# Shaping a nanobody interface against a YcaO domain protein

The target is a YcaO domain-containing protein from Actinocatenispora, and the sequence used may be just one domain of it. The binder is a 112-residue nanobody. Every structure and binding effect described here is a computed prediction, plausible at best and never measured.

Target sequence: MTDETTAYDAEHDTIDLAALTGGALPRRFAICTYSDDDGEPSLRYWGLQTADTAIGFGRGAVHSAASAERIARRLSLVYDVELLWLDPPPTSPDI

Starting nanobody: EVQLVESGGGLVQAGGSLRLSCVASGIDIEYSSLAWYRQPPGNERDWVATIIIELPFYADSVKGRFTVSRDNAKNTLYLQMNSLEPEDTATYYCWDRDRKIWGQGTLVTVSS

This is the structural model for those sequences.
Amino acid sequence: MTDETTAYDAEHDTIDLAALTGGALPRRFAICTYSDDDGEPSLRYWGLQTADTAIGFGRGAVHSAASAERIARRLSLVYDVELLWLDPPPTSPDI
Amino acid sequence: EVQLVESGGGLVQAGGSLRLSCVASGIDIEYSSLAWYRQPPGNERDWVATIIIELPFYADSVKGRFTVSRDNAKNTLYLQMNSLEPEDTATYYCWDRDRKIWGQGTLVTVSS
Repeated sequence: MTDETTAYDAEHDTIDLAALTGGALPRRFAICTYSDDDGEPSLRYWGLQTADTAIGFGRGAVHSAASAERIARRLSLVYDVELLWLDPPPTSPDI
Repeated sequence: EVQLVESGGGLVQAGGSLRLSCVASGIDIEYSSLAWYRQPPGNERDWVATIIIELPFYADSVKGRFTVSRDNAKNTLYLQMNSLEPEDTATYYCWDRDRKIWGQGTLVTVSS
């Protein structure tokens, strides 16, 4: 009994997640501010960084920029701010 | 009704360890901003530790000795306290920042 239409090869169903996200896997980030009094953190934004776009959520707003660093830089004009990566950096290829 | 209930306090010798628990009801701890505070006898409440998403943060006085964690399935926040010192003696409170709700507190006494 041979039925090529029902043959399924899981190895050929591997999805290239980097291609779906425009070249790089998304990384989660958080942007926190710190209390002047005791250093207690407060979450201001959290979101995703793709290859060319960061989208952050927080305080009833959605922000986008080319990078999470740009979002954090705008906030640092007013607050004591830290950008925190929740996922490791992408592995560097050979150059 | 939202409640935070701390437990695990007690008397311990200097150098010892305790684990505090804060059981939450009426909220989902995974999506809440919870922290540990402590109030030494006759003093103000001081921030001790916070978890934001999956990242822990600590006051300088407890770094390296205390560990904050949570178990979402049990809706519980933990504070593991190691290398306890007499200055750690305080009532320890769980705090919900978003709802501005305190637990009842659990007393930790560290004897020399």

Residues are numbered sequentially along each chain, without an antibody numbering scheme. The starting design sits mainly on the target's strands. Nanobody framework residue W47 lies across target residues D38 through P41, while framework Y37 hydrogen-bonds to target E40 and CDR3 residue R97 forms a salt bridge with it.

CDR2 supplies the rest. Its T50 rests on target P41, I52 on P41, S42 and L43, and I53 on L43, W46 and L86. Its L55 meets target L84 and L86, F57 meets Y34, P41 and L84, and E54 pairs with R28.

All mutations are in the nanobody. Each candidate is compared with the parent sequence, meaning the best design so far.

## I52A + I53L

I52A + I53L underperforms the starting design by a wide margin in silico. The complex cannot be modelled with confidence, so the new contacts are unknown. Alanine removes most of the CDR2 side chain that covers target P41, S42 and L43, while leucine shifts the branch point beside target W46. Lost packing is a plausible cause, but the two effects cannot be separated.

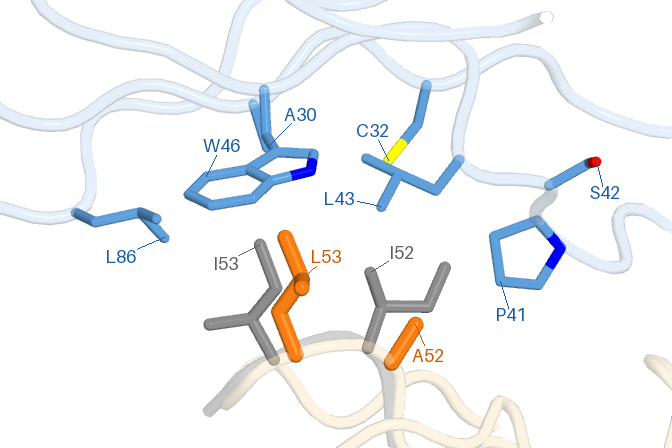
I52A + I53L laid onto the parent's pose near target P41, L43 and W46, with old side chains gray, new ones orange and target residues blue. The close-ups each come from a single predicted structure, whose polar contacts are dashed; the description keeps to bonds found in a majority of the models.

## E54M + F57V

E54M + F57V brings a large predicted loss. Methionine cannot replace the salt bridge from CDR2 residue E54 to target R28, and valine is much smaller than the ring that spans target Y34, P41 and L84. No reliable binding geometry emerges, and either mutation could be responsible.

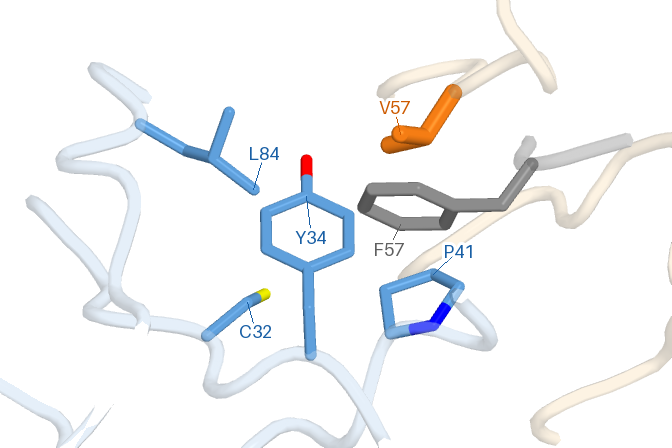
F57V beside target Y34, P41 and L84.

## E54D

E54D alone falls far below the parent sequence in silico, leaving the nanobody's placement uncertain. Aspartate keeps the negative charge but is one methylene shorter. The salt bridge to target R28 therefore seems to need glutamate's reach, although aspartate might also disturb the shape of CDR2.

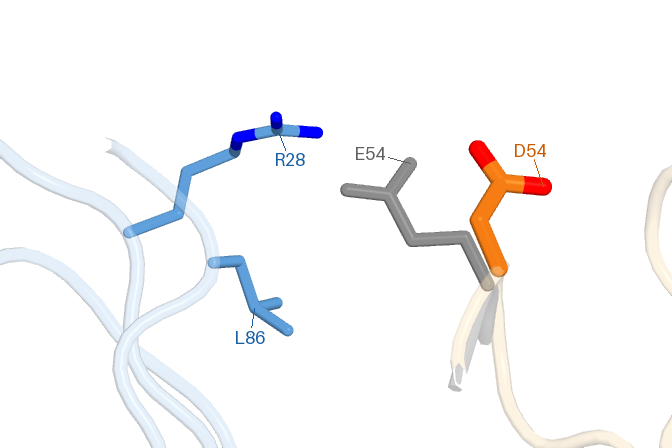
E54D with target R28 and L86.

## D28T + I52A

With D28T + I52A, the predicted loss is again large, and no dependable complex is found. Nanobody D28, in CDR1, has no steady contact with the target, whereas I52 lies against target P41 through L43. Suspicion falls on the alanine, though an indirect effect through CDR1 remains possible.

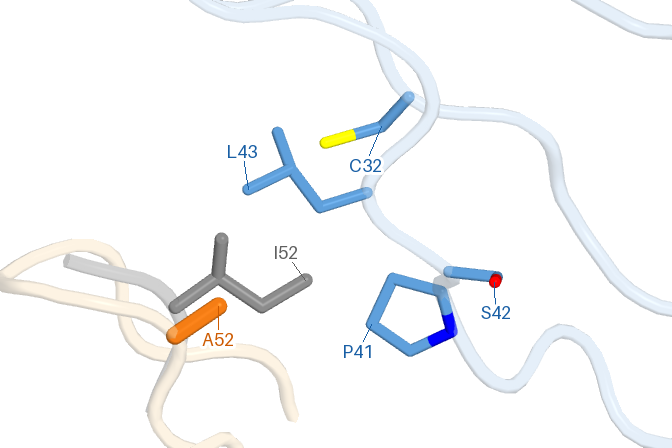
I52A laid onto the parent's pose beside target P41, S42 and L43.

## I52T + R97S

I52T + R97S underperforms heavily in silico. Threonine keeps isoleucine's branching but puts a hydroxyl near the nonpolar target residues P41 and L43. Serine removes the CDR3 charge that pairs with target E40. Both changes could weaken the interface, and the model is too uncertain to tell them apart.

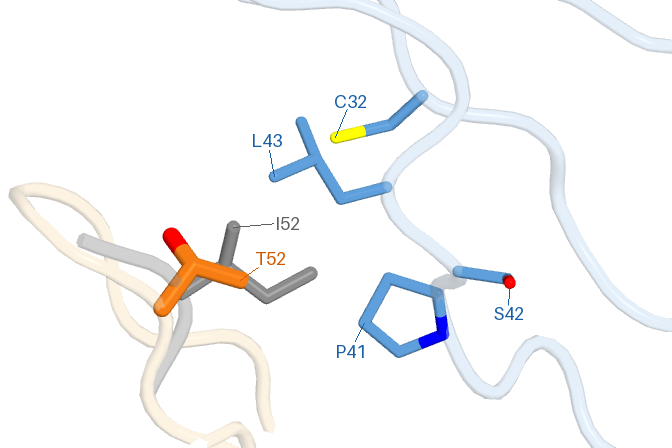
I52T laid onto the parent's pose near target P41, S42 and L43.

## S33Q + I53L

S33Q + I53L outperforms the parent sequence in silico. In CDR1, S33 has no steady target contact, but the longer glutamine hydrogen-bonds to the backbone of target L43. An amide suits this role because it can donate or accept a hydrogen bond. In CDR2, L53 keeps the contact with target W46 but gives up those with L43 and L86.

The new hydrogen bond is an appealing explanation, although neither mutation is tested alone. Both are carried forward.

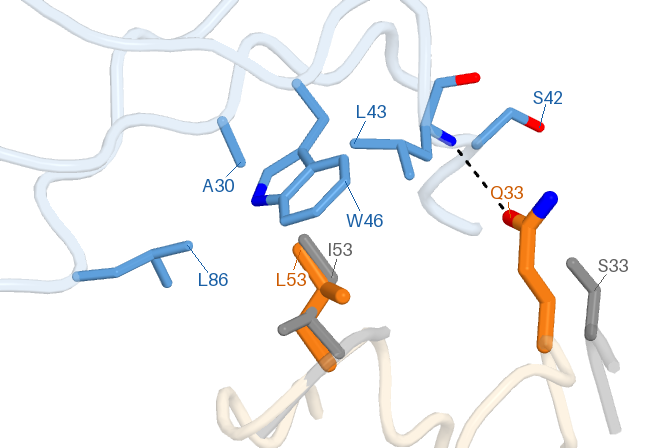
S33Q + I53L with target S42, L43, W46 and L86.

## T50S

T50S yields a predicted gain. Serine rests on target P41 just as threonine does, and nanobody R97 now also packs against target S42. Removing a methyl group from CDR2 may let the surfaces settle closer together, though the contacts do not establish this. The mutation joins the parent sequence.

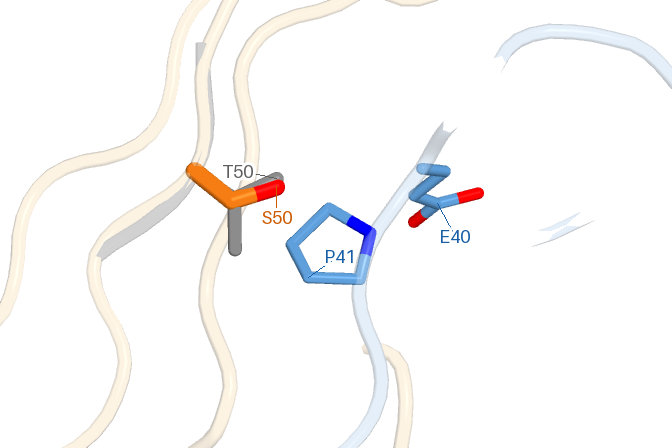
T50S next to target E40 and P41.

## L53I + R97I

L53I + R97I produces a steep predicted loss, with no trustworthy model of the complex. Position 53 returns to the isoleucine that the starting design accommodates near target W46. Position 97 loses the charge needed to pair with target E40, along with the long side chain that reaches S42. That makes R97I the likelier cause, though it is not isolated here.

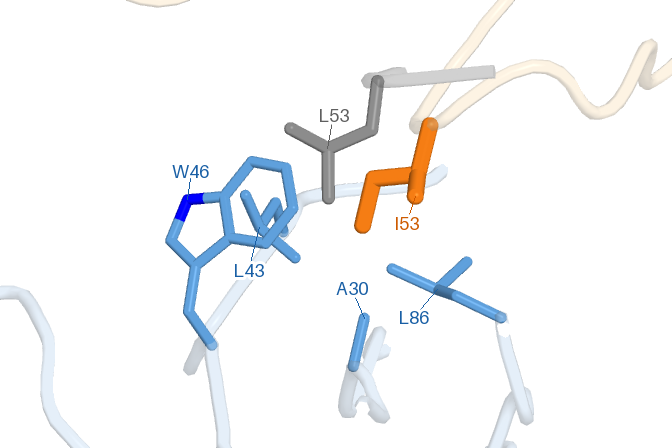
L53I among target L43, W46 and L86.

## R97M

On its own, R97M greatly underperforms in silico, and the binding arrangement becomes uncertain. Methionine is long and flexible, so it could in principle mimic arginine's packing on target S42, but it offers no charge to E40. Together with the serine and isoleucine candidates, this suggests that position 97 needs a positive group.

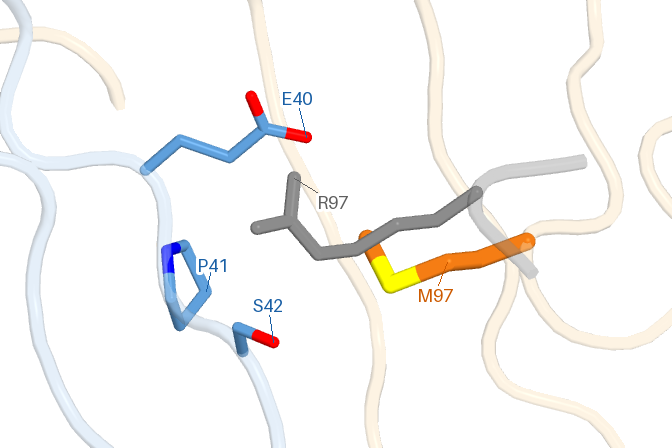
R97M facing target E40, P41 and S42.

## A35L + I52V

A large predicted loss follows A35L + I52V. Nanobody A35, in CDR1, only grazes target E40, and leucine may crowd that acidic side chain. Valine trims a carbon from the residue covering target P41 through L43. Without a credible model of the complex, crowding and lost packing remain equally open explanations.

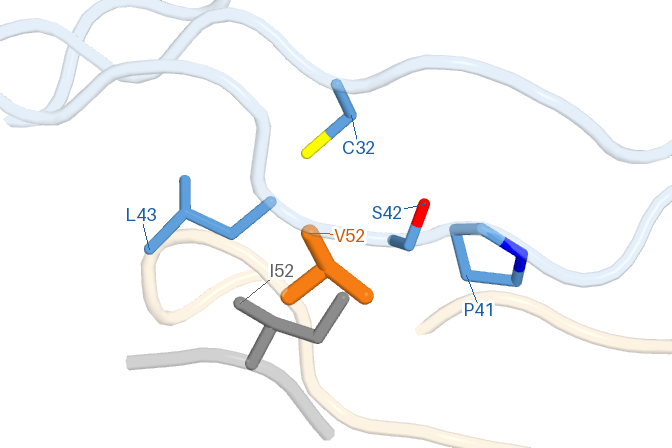
I52V laid onto the parent's pose by target P41, S42 and L43.

## A35P

A35P also underperforms sharply in silico. Proline brushes target E40 much as alanine does, but the damage appears elsewhere: nanobody E54 loses its salt bridge to target R28, and R97 no longer packs on S42. Proline restricts the backbone and lacks an amide hydrogen, so it may distort the structure that supports the binding loops. A residue can thus matter while hardly touching the target.

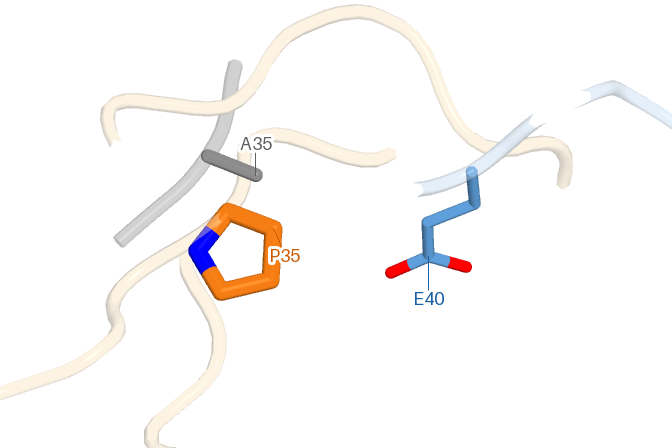
A35P near target E40.

## S50I + L55S

For S50I + L55S, the outcome is a large predicted loss and an unresolved binding mode. Isoleucine adds bulk against target P41, where serine already outperforms threonine in silico. Serine at position 55 replaces a hydrophobic partner of target L84 and L86 with a small polar group. CDR2 may be overfilled at one site, underfilled at the other, or both.

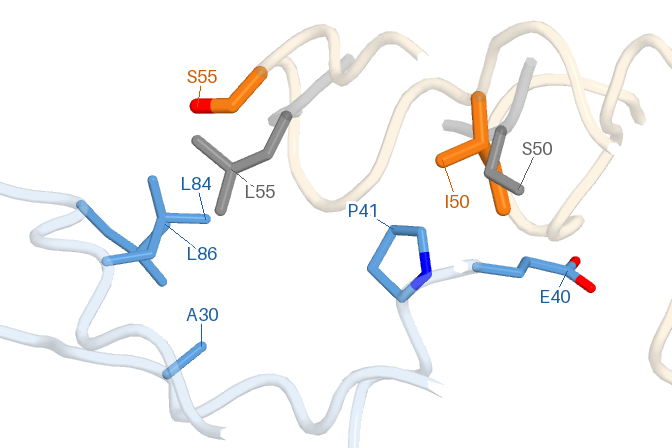
S50I + L55S with target E40, P41, L84 and L86.

## Y31F + F57V

Y31F + F57V lands well below the parent sequence in silico, and the nanobody cannot be placed reliably. In this parent, CDR1 residue Y31 has no steady target contact, while F57 lies against target Y34, P41 and L84. Both candidates containing F57V fare badly, which points toward the missing ring without isolating its effect.

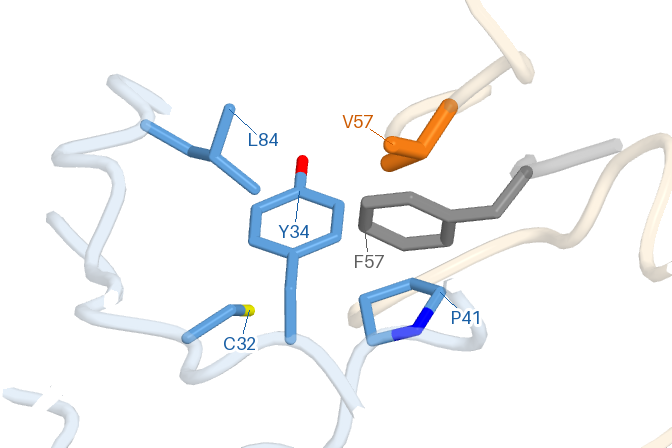
F57V in the vicinity of target Y34, P41 and L84.

## P56T + R97K

P56T + R97K gives a predicted gain. Lysine preserves the salt bridge to target E40 and adds hydrogen bonds to S42 and the backbone of P41, while nanobody I52 loses its contact with S42. Lysine's compact ammonium group appears to fit this polar cluster well.

Neither proline nor threonine at CDR2 position 56 makes steady contact with the target, but the change could relax the loop, so lysine cannot take sole credit. Both mutations enter the parent sequence.

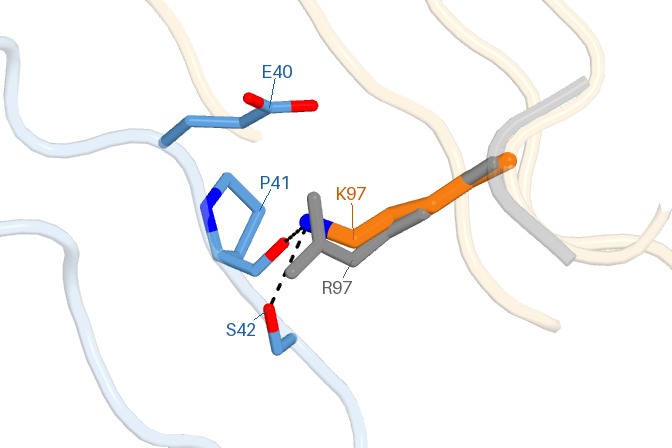
R97K with target E40, P41 and S42.

## Q33R + L55I

Q33R + L55I suffers a heavy predicted loss, with no convincing bound structure. Arginine replaces the neutral amide that bonds to the backbone of target L43 with a longer, charged group. Isoleucine keeps position 55 hydrophobic but branches nearer the backbone, which could spoil its fit against target L84 and L86. Their separate contributions are unknown.

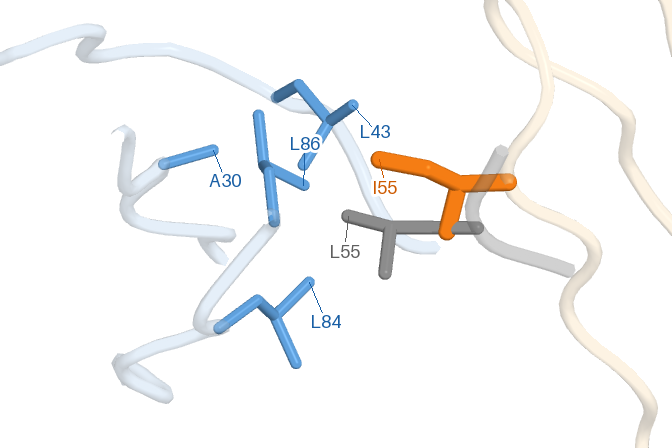
L55I near target L43, L84 and L86.

## Y31F + Y58L

Y31F + Y58L roughly matches the parent sequence in silico. In the current parent, Y31 packs on target W46, and phenylalanine does not hold that contact. CDR2 position 58 has no steady target contact as either tyrosine or leucine. The Y31 contact may contribute little, unless the mutations offset each other. Neither is kept.

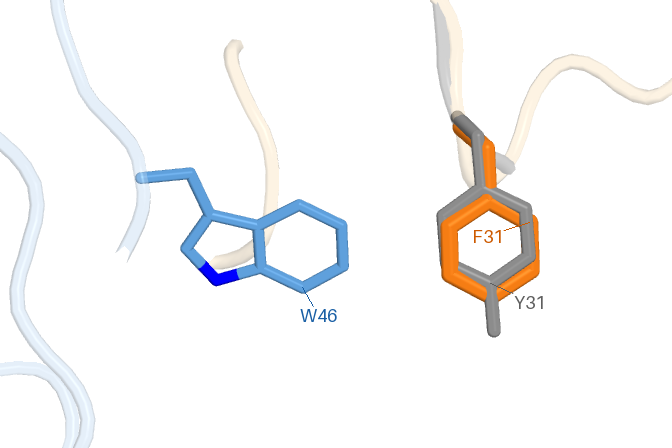
Y31F and target W46.

## The final design

The best design carries S33Q + T50S + I53L + P56T + R97K. It far outperforms the starting nanobody in silico, although confidence in its predicted interface is only moderate.

Final nanobody: EVQLVESGGGLVQAGGSLRLSCVASGIDIEYSQLAWYRQPPGNERDWVASIILELTFYADSVKGRFTVSRDNAKNTLYLQMNSLEPEDTATYYCWDKDRKIWGQGTLVTVSS

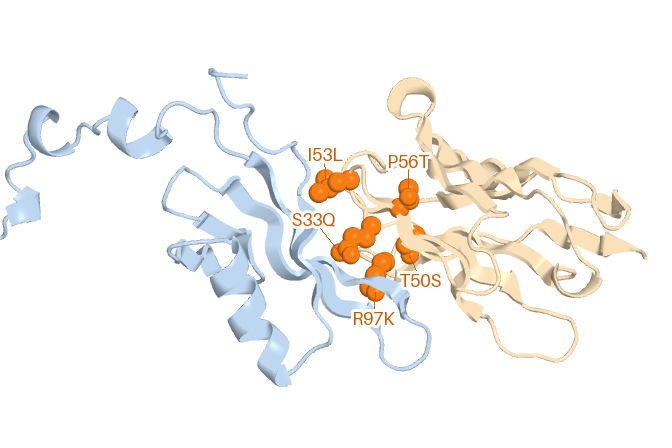
The whole final complex, with the target pale blue, the nanobody pale orange and side chains that differ from the start shown as orange spheres.

## What this target wants from a binder

The predictions favor a hydrophobic CDR2 surface supported by well-placed charges. Nanobody position 54 calls for glutamate to reach target R28, and position 97 for a positive side chain to pair with target E40. Lysine, present in the best design, also bonds to target S42 and the P41 backbone.

Between these anchors, the favored arrangement has nanobody I52 on target P41 and L43, L53 on W46, L55 on L84 and L86, and F57 on Y34, P41 and L84. These preferences rest on paired mutations and are less certain individually. A small serine suits position 50, and glutamine at 33 can reach the target's L43 backbone. Framework Y37 and W47 contact the stretch around target E40 in both the starting and final designs, but neither is varied.

The predictions argue against shortening E54, removing the charge at 97 or placing proline at 35. More tentatively, they disfavor shrinking positions 52, 55 and 57 or adding bulk at 35 and 50. Even a conservative mutation needs to preserve the reach and shape that its site requires.